# Shaping a minibinder for a bacterial Rieske protein

The starting design is an 87-residue minibinder with an acidic opening loop followed by arginine-rich helices. It has no well-defined position on its target, a bacterial Rieske domain-containing protein. All structures and binding effects described here are computed predictions, not laboratory measurements.

Target sequence: MTGAEKGWTLRPQAPSIGTVLGPIGQWADGAAREFVFGAGLNAFRMLVVRKGSRVFGYVNLCPHYSLPLNVRADEFLSRDGARIMCRRHLAIFTVEDGMCIDGACIGAALDCVPLQIDPEGQVVIG

Starting binder: DDDDYFEDDDYDIDESDYNFTPRDARAFLRVARNQLRRLGLSRRGRRLLRRFRRALRRFAKNPRSARARRALRRAARGIAKYVFRNQ

The two are predicted to dock like this:
Amino acid sequence: MTGAEKGWTLRPQAPSIGTVLGPIGQWADGAAREFVFGAGLNAFRMLVVRKGSRVFGYVNLCPHYSLPLNVRADEFLSRDGARIMCRRHLAIFTVEDGMCIDGACIGAALDCVPLQIDPEGQVVIG
Amino acid sequence: DDDDYFEDDDYDIDESDYNFTPRDARAFLRVARNQLRRLGLSRRGRRLLRRFRRALRRFAKNPRSARARRALRRAARGIAKYVFRNQ
């Protein structure tokens, strides 16, 4: 892993570690929401998926063409909530580690944005 | 009053979502066929592929045509919607 040279923190307008995204209760189990930081073409876009008591964060860019995964707001998941899907190129990613397991970019991964849940139940970047 | 009069569904989809080159559209077809086969390649799946292939032929002949691009985009969305609902 060469994380020192890559990662979500190097992208334009990336939020700071420690940024609070909201209480976990704002997500239904199996739901995904997008968060956008900054403005313009270089705005930082990320998605947060809740799975039970856990949350998973990723930069909203498909590794194949660096385009957003979704066509409509918050539409990131398969019908059963088990997979993250790029609607543009039919790429399918695991929720738990963002690995592409089917479609155009098998072996590539979404860019992870680490998340924690603090003692008050807030979803926090870092 | 400044209520947006944009056609939000059509506007969002037409301009940015499936910016295919002919090469990209052919790659999409290959991936779509494989995914639909894994789902059992239903009668509906075969119709969706046929619609996309038809739109692709027209788009490949005139890639700058907005009408051809829109038809191809709609066909791609139909496949993606079906694949998402059946995962």

Each round makes mutations in the parent, the best binder so far, and compares the variant with it.

## Round 1

What does S16D/Y18D/V31Y do to the starting design?

Prediction: It is predicted to destabilize the complex, so the parent stays. The binder gains two loop acids and a bulky ring in helix 1, but neither version docks reliably enough for contacts to explain the result.

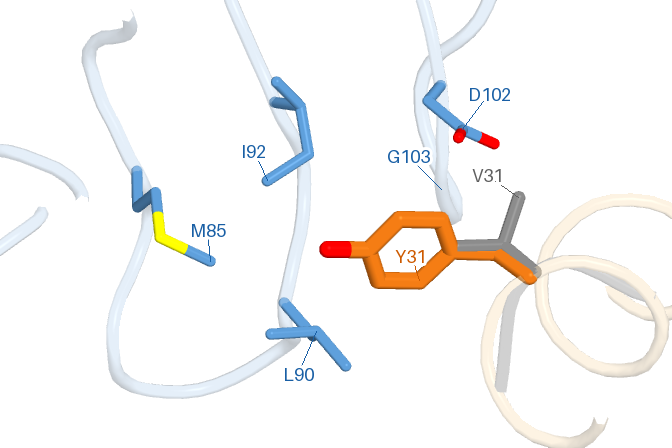
V31Y with target M85, L90, I92, D102 and G103, showing the old side chain in gray, the new in orange and target residues in blue. Only one of the repeated predictions is pictured each time, with dashes for its possible hydrogen bonds; the text goes by what most predictions agree on, which may be fewer bonds.

## Round 2

How does the loop mutation D17M fare?

Prediction: Stability is expected to stay about the same, and the mutation is dropped. Binder M17 rests against target V71, R87 and R88, but this brings no clear advantage over the poorly placed parent.

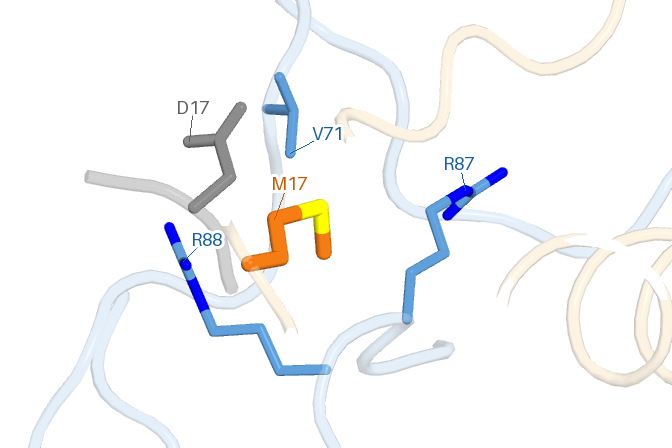
D17M with target V71, R87 and R88.

## Round 3

What follows from F28Q/Q35N/R85W?

Prediction: The trio is predicted to destabilize the complex and is set aside. Binder helix 1 loses an aromatic ring and has an amide shortened, while helix 3 gains tryptophan. With both placements uncertain, the cause is unclear.

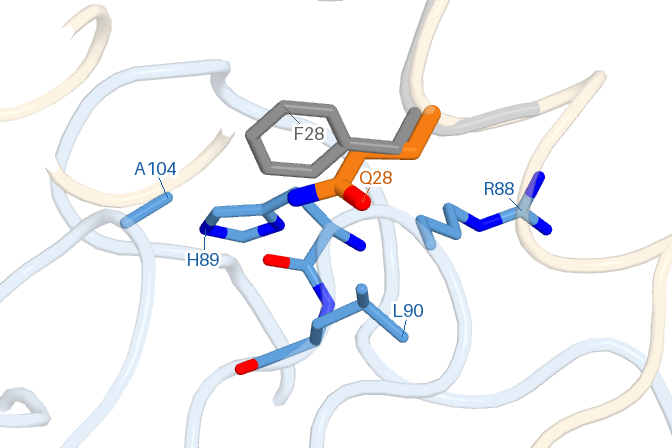
F28Q with target R88, H89, L90 and A104.

## Round 4

What is the effect of D9N/Y18D/R85D?

Prediction: Computed stability hardly moves, and the parent remains. These mutations in the loop and helix 3 make the binder more negative, but it still finds no definite seat.

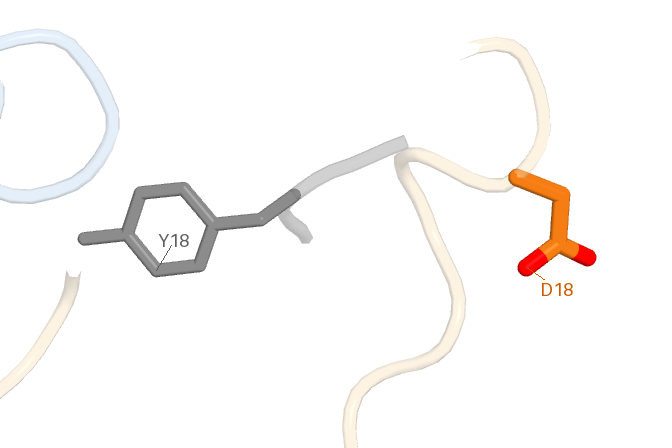
Y18D, with no target residue near enough to draw.

## Round 5

How does the complex respond to Y5Q/D14P/Q35R?

Prediction: This set is predicted to stabilize the complex greatly, and the variant becomes the parent. The binder now takes a defined position, with R35 in helix 1 against target M85. Its loop residues Q5 and P14 make no lasting target contact, though proline may restrict the loop's shape. No single mutation can be credited.

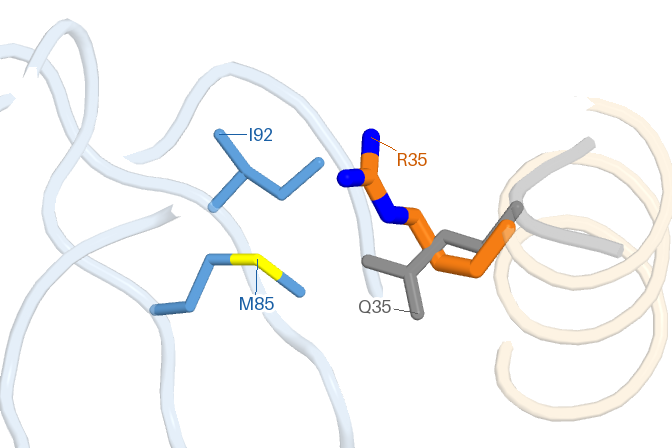
Q35R with target M85 and I92.

## Round 6

What happens with F84L in helix 3?

Prediction: F84L is predicted to stabilize the complex and is carried forward. Phenylalanine contacts target M85, R87 and L90, whereas leucine keeps only R87. Elsewhere, binder V31 gains target G103, binder V83 reaches target L90, and binder N34 hydrogen-bonds to target D102, while binder R35 leaves target M85. The smaller side chain may let both helices settle closer.

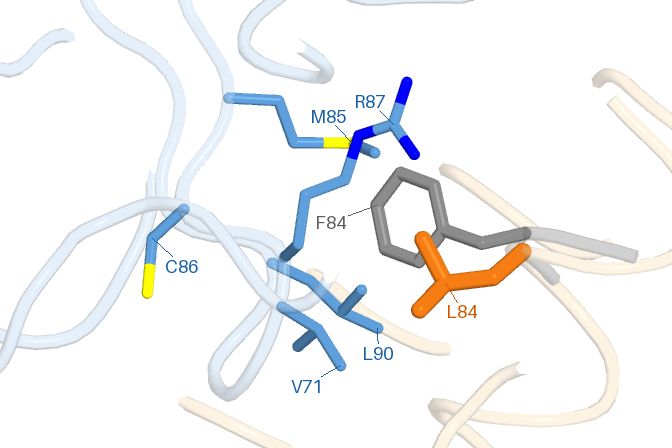
F84L with target V71, M85, C86, R87 and L90.

## Round 7

What does D10P/N34R do?

Prediction: The pair is predicted to destabilize the complex, so neither is kept. In the binder loop, P10 leans on target R72, which aspartate only grazes. Binder R34 replaces a hydrogen bond to target D102 with a salt bridge, while binder R30 loses its own. The two arginines may compete for that carboxylate.

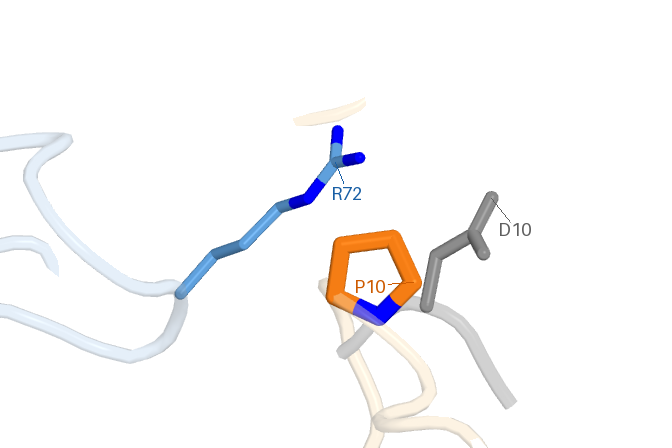
D10P with target R72.

## Round 8

How does Y18T/V31N compare with the parent?

Prediction: It is predicted to destabilize the complex severely and is discarded. In the parent, loop residue Y18 lies against target R88 and H89 and hydrogen-bonds to the R88 backbone. Binder V31 in helix 1 nestles among target L90, D102 and G103. The variant has no reliable placement, plausibly because small polar groups cannot replace this packing, but either mutation could be responsible.

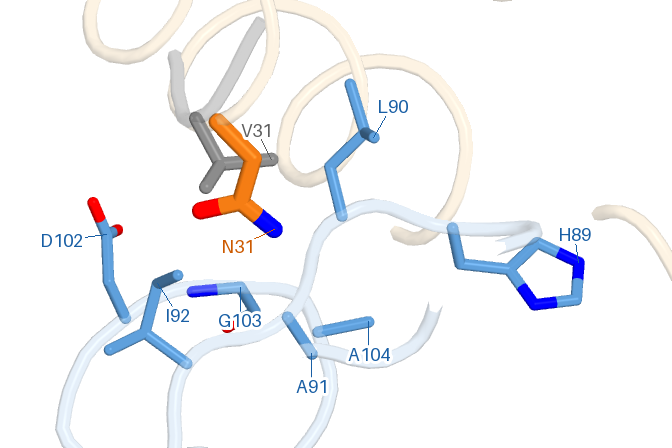
V31N with target residues including L90, D102 and G103.

## Round 9

What comes of D10W/A32M?

Prediction: A large destabilization is predicted, and the parent stays. Binder D10 in the loop and A32 in helix 1 only brush target R72 and L90, respectively. With both enlarged, the docking becomes uncertain. Crowding is possible at either site.

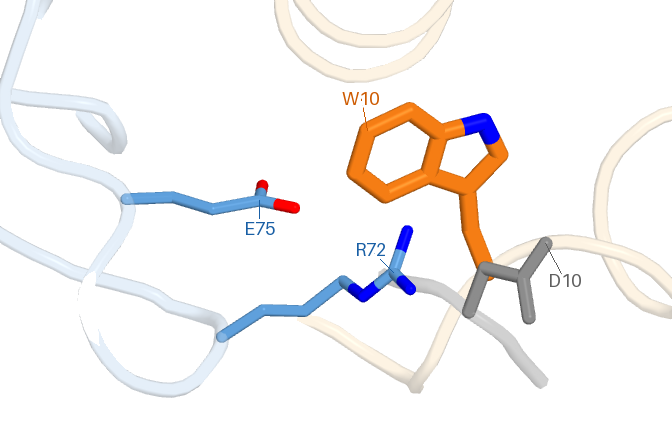
D10W with target R72 and E75.

## Round 10

What does Q5Y/A80V change?

Prediction: The complex is predicted to be about as stable as before, so the pair is dropped. Binder position 5 has no persistent target contact either way. In helix 3, V80 meets target R88 and L90 more fully than alanine does. However, binder I13 and D17 lose packing against target R88, and binder F20 against target H89, perhaps cancelling the gain.

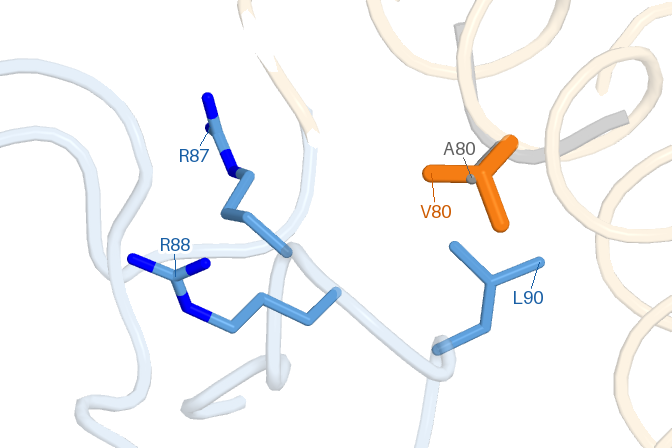
A80V with target R87, R88 and L90.

## Round 11

What about A80Q?

Prediction: Glutamine is predicted to destabilize the complex sharply and is rejected. Binder A80 sits just within reach of target R87, R88 and L90, and the variant loses its defined placement. A space that accepts valine may be too tight or too shielded from water for a longer, polar side chain.

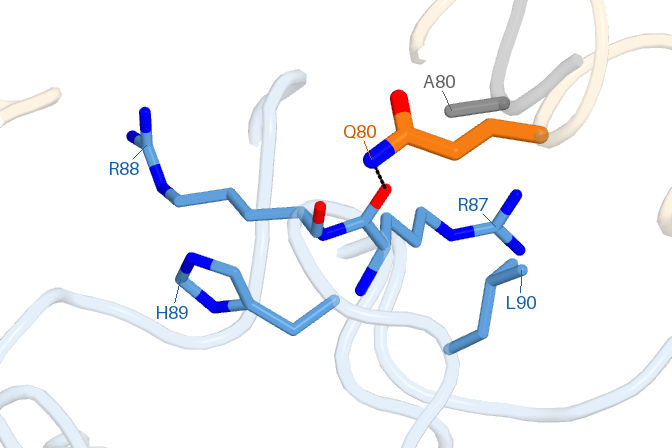
A80Q with target R87, R88, H89 and L90.

## Round 12

How does A80V behave alone?

Prediction: Modelled stability is essentially unchanged, and alanine stays. Valine again gains packing against target R88 and L90 at the expense of contacts from binder I13, D17 and F20. This suggests that Q5Y masks no benefit in round 10.

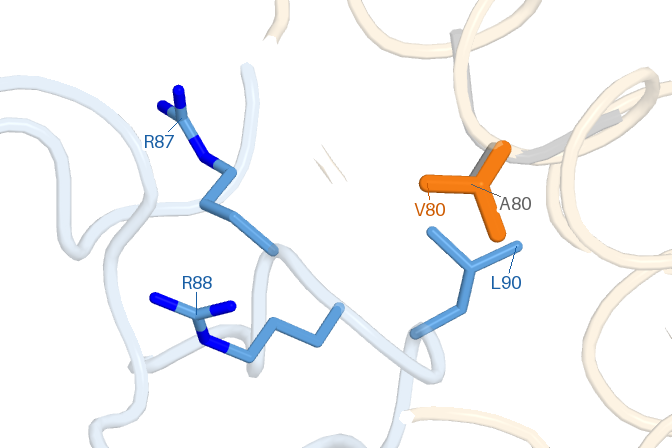
A80V beside target R87, R88 and L90.

## Round 13

What does N34R do by itself?

Prediction: It is predicted neither to stabilize nor to destabilize the complex appreciably, and is not adopted. The salt bridge to target D102 passes from binder R30 to R34, and binder Y11 gains a hydrogen bond to target R72. The loss in round 7 therefore probably involves D10P, alone or in combination.

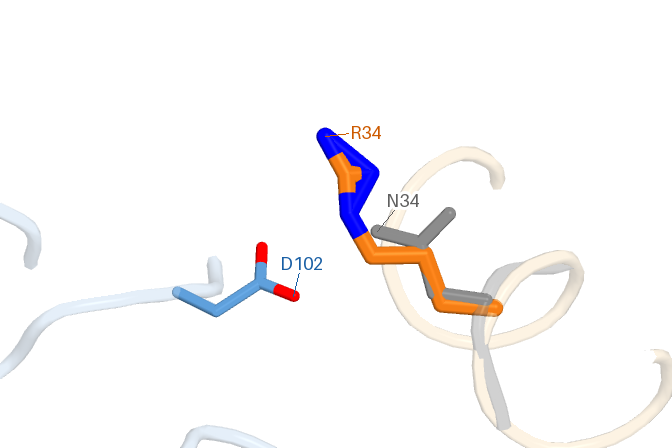
N34R with target D102.

## Round 14

How does L39K in helix 1 fare?

Prediction: L39K is predicted to destabilize the complex strongly, so leucine remains. Its light contact with target R79 disappears with lysine. Binder R30 and N34 also lose their bonds to target D102, and binder Q87 its hydrogen bond to the target L77 backbone, although binder D24 gains contact with target Y65. A positive charge near target R79 may shift the binder by repulsion.

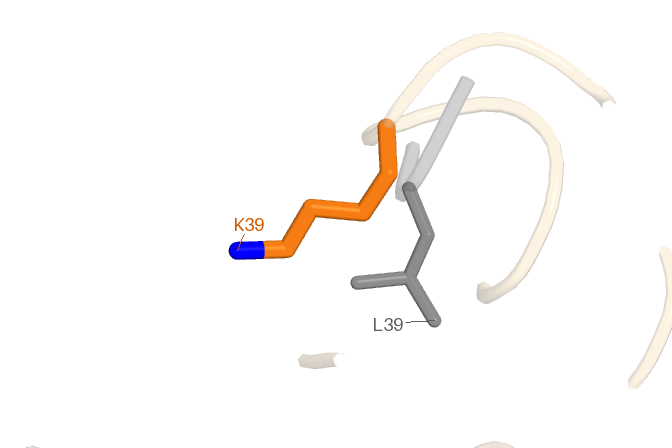
L39K, with no target residue near enough to draw.

## Round 15

What is the result of A27L/R35Q in helix 1?

Prediction: Together they are predicted to stabilize the complex, giving a new parent. Binder L27 covers target G103 as well as A104, which alanine already reaches. Binder Q35 meets target M85, where the parent's arginine lies against target L90 and I92. The hydrogen bond from binder Q87 moves from the backbone of target L77 to that of R79. Leucine's larger nonpolar surface may help, but its share is not isolated.

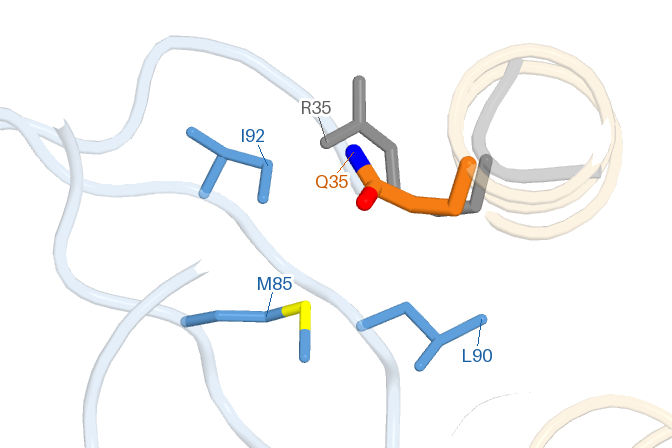
R35Q with target M85, L90 and I92.

## Round 16

What does V31T do in the same helix?

Prediction: Threonine is predicted to destabilize the complex, and valine is retained. Binder T31 still contacts target L90 and G103, and adds hydrogen bonds to target D102 and the L90 backbone. These may not repay the cost of stripping water from its hydroxyl, a reading consistent with the asparagine variant in round 8.

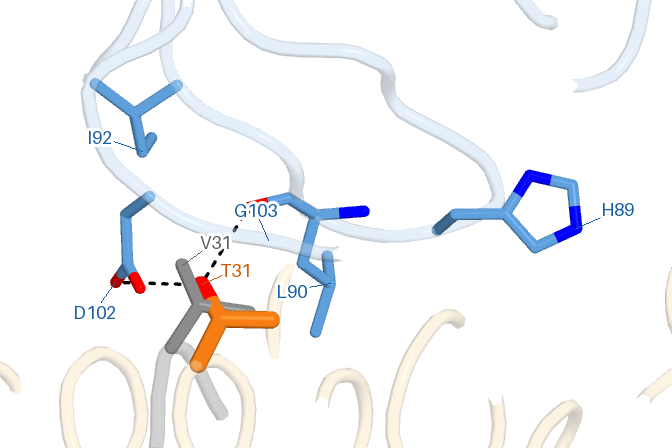
V31T with target H89, L90, I92, D102 and G103.

## Round 17

How does the charge-preserving pair D17E/R23K perform?

Prediction: It is predicted to destabilize the complex and is left behind. Binder E17 keeps aspartate's contact with target L67, salt bridge to target R88 and main-chain hydrogen bond to target H89, and adds packing against R88. Binder D10 gains contact with target R72. In helix 1, K23 loses arginine's faint contact with target A104 and I106. These small differences do not readily explain the result.

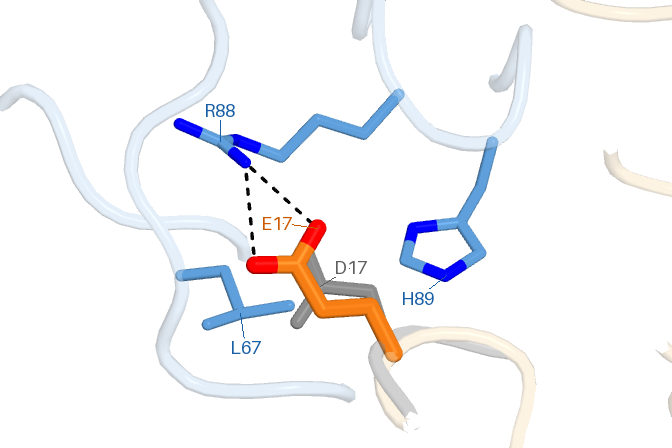
D17E with target L67, R88 and H89.

## Round 18

What happens with I13Q in the loop?

Prediction: This mutation is predicted to destabilize the complex greatly, so the parent stands. Binder I13 rests on target V71, and with glutamine the binder has no dependable position. That nonpolar contact may anchor the loop.

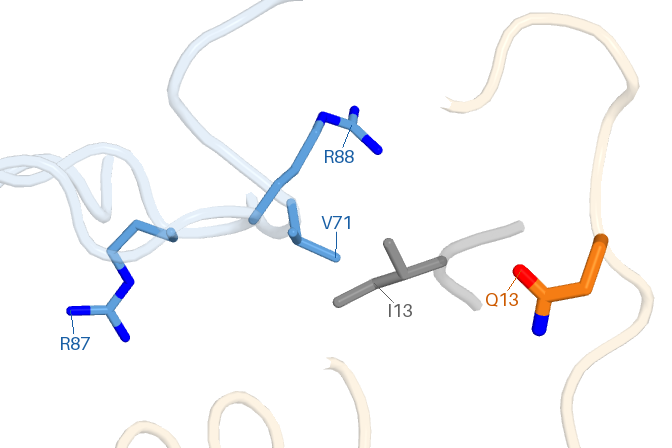
I13Q with target V71, R87 and R88.

## Which design ranks highest?

The round 15 variant is best overall, with a complex predicted to be far more stable than the starting one. It carries Y5Q/D14P/A27L/F84L, with position 35 back at its original glutamine.

Final binder: DDDDQFEDDDYDIPESDYNFTPRDARLFLRVARNQLRRLGLSRRGRRLLRRFRRALRRFAKNPRSARARRALRRAARGIAKYVLRNQ

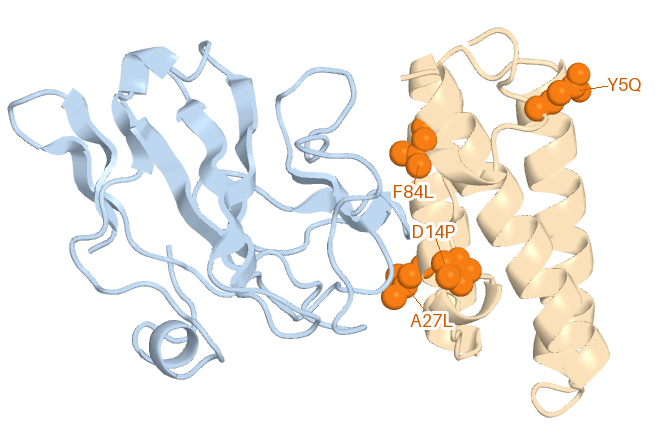
The final complex, with the target pale blue, the binder pale orange and side chains that differ from the start as orange spheres.

## What does this target want from a binder?

The predictions favor nonpolar packing around target L90, G103 and A104, supplied by binder L27, F28, V31 and V83. Valine is preferred to threonine at binder position 31, and leucine to phenylalanine at 84, beside target R87. Nonpolar I13 and L39 on the binder appear to secure the edges at target V71 and R79.

Polar contacts surround this patch. Binder D17 and Y18 engage target R88 and H89, binder D24 hydrogen-bonds to target H64 and Y65, and binder R30 and N34 share target D102, where a second arginine brings no predicted gain.

The predictions also favor keeping binder position 80 small, and avoiding glutamine at 13, polar side chains at 31 and lysine at 39.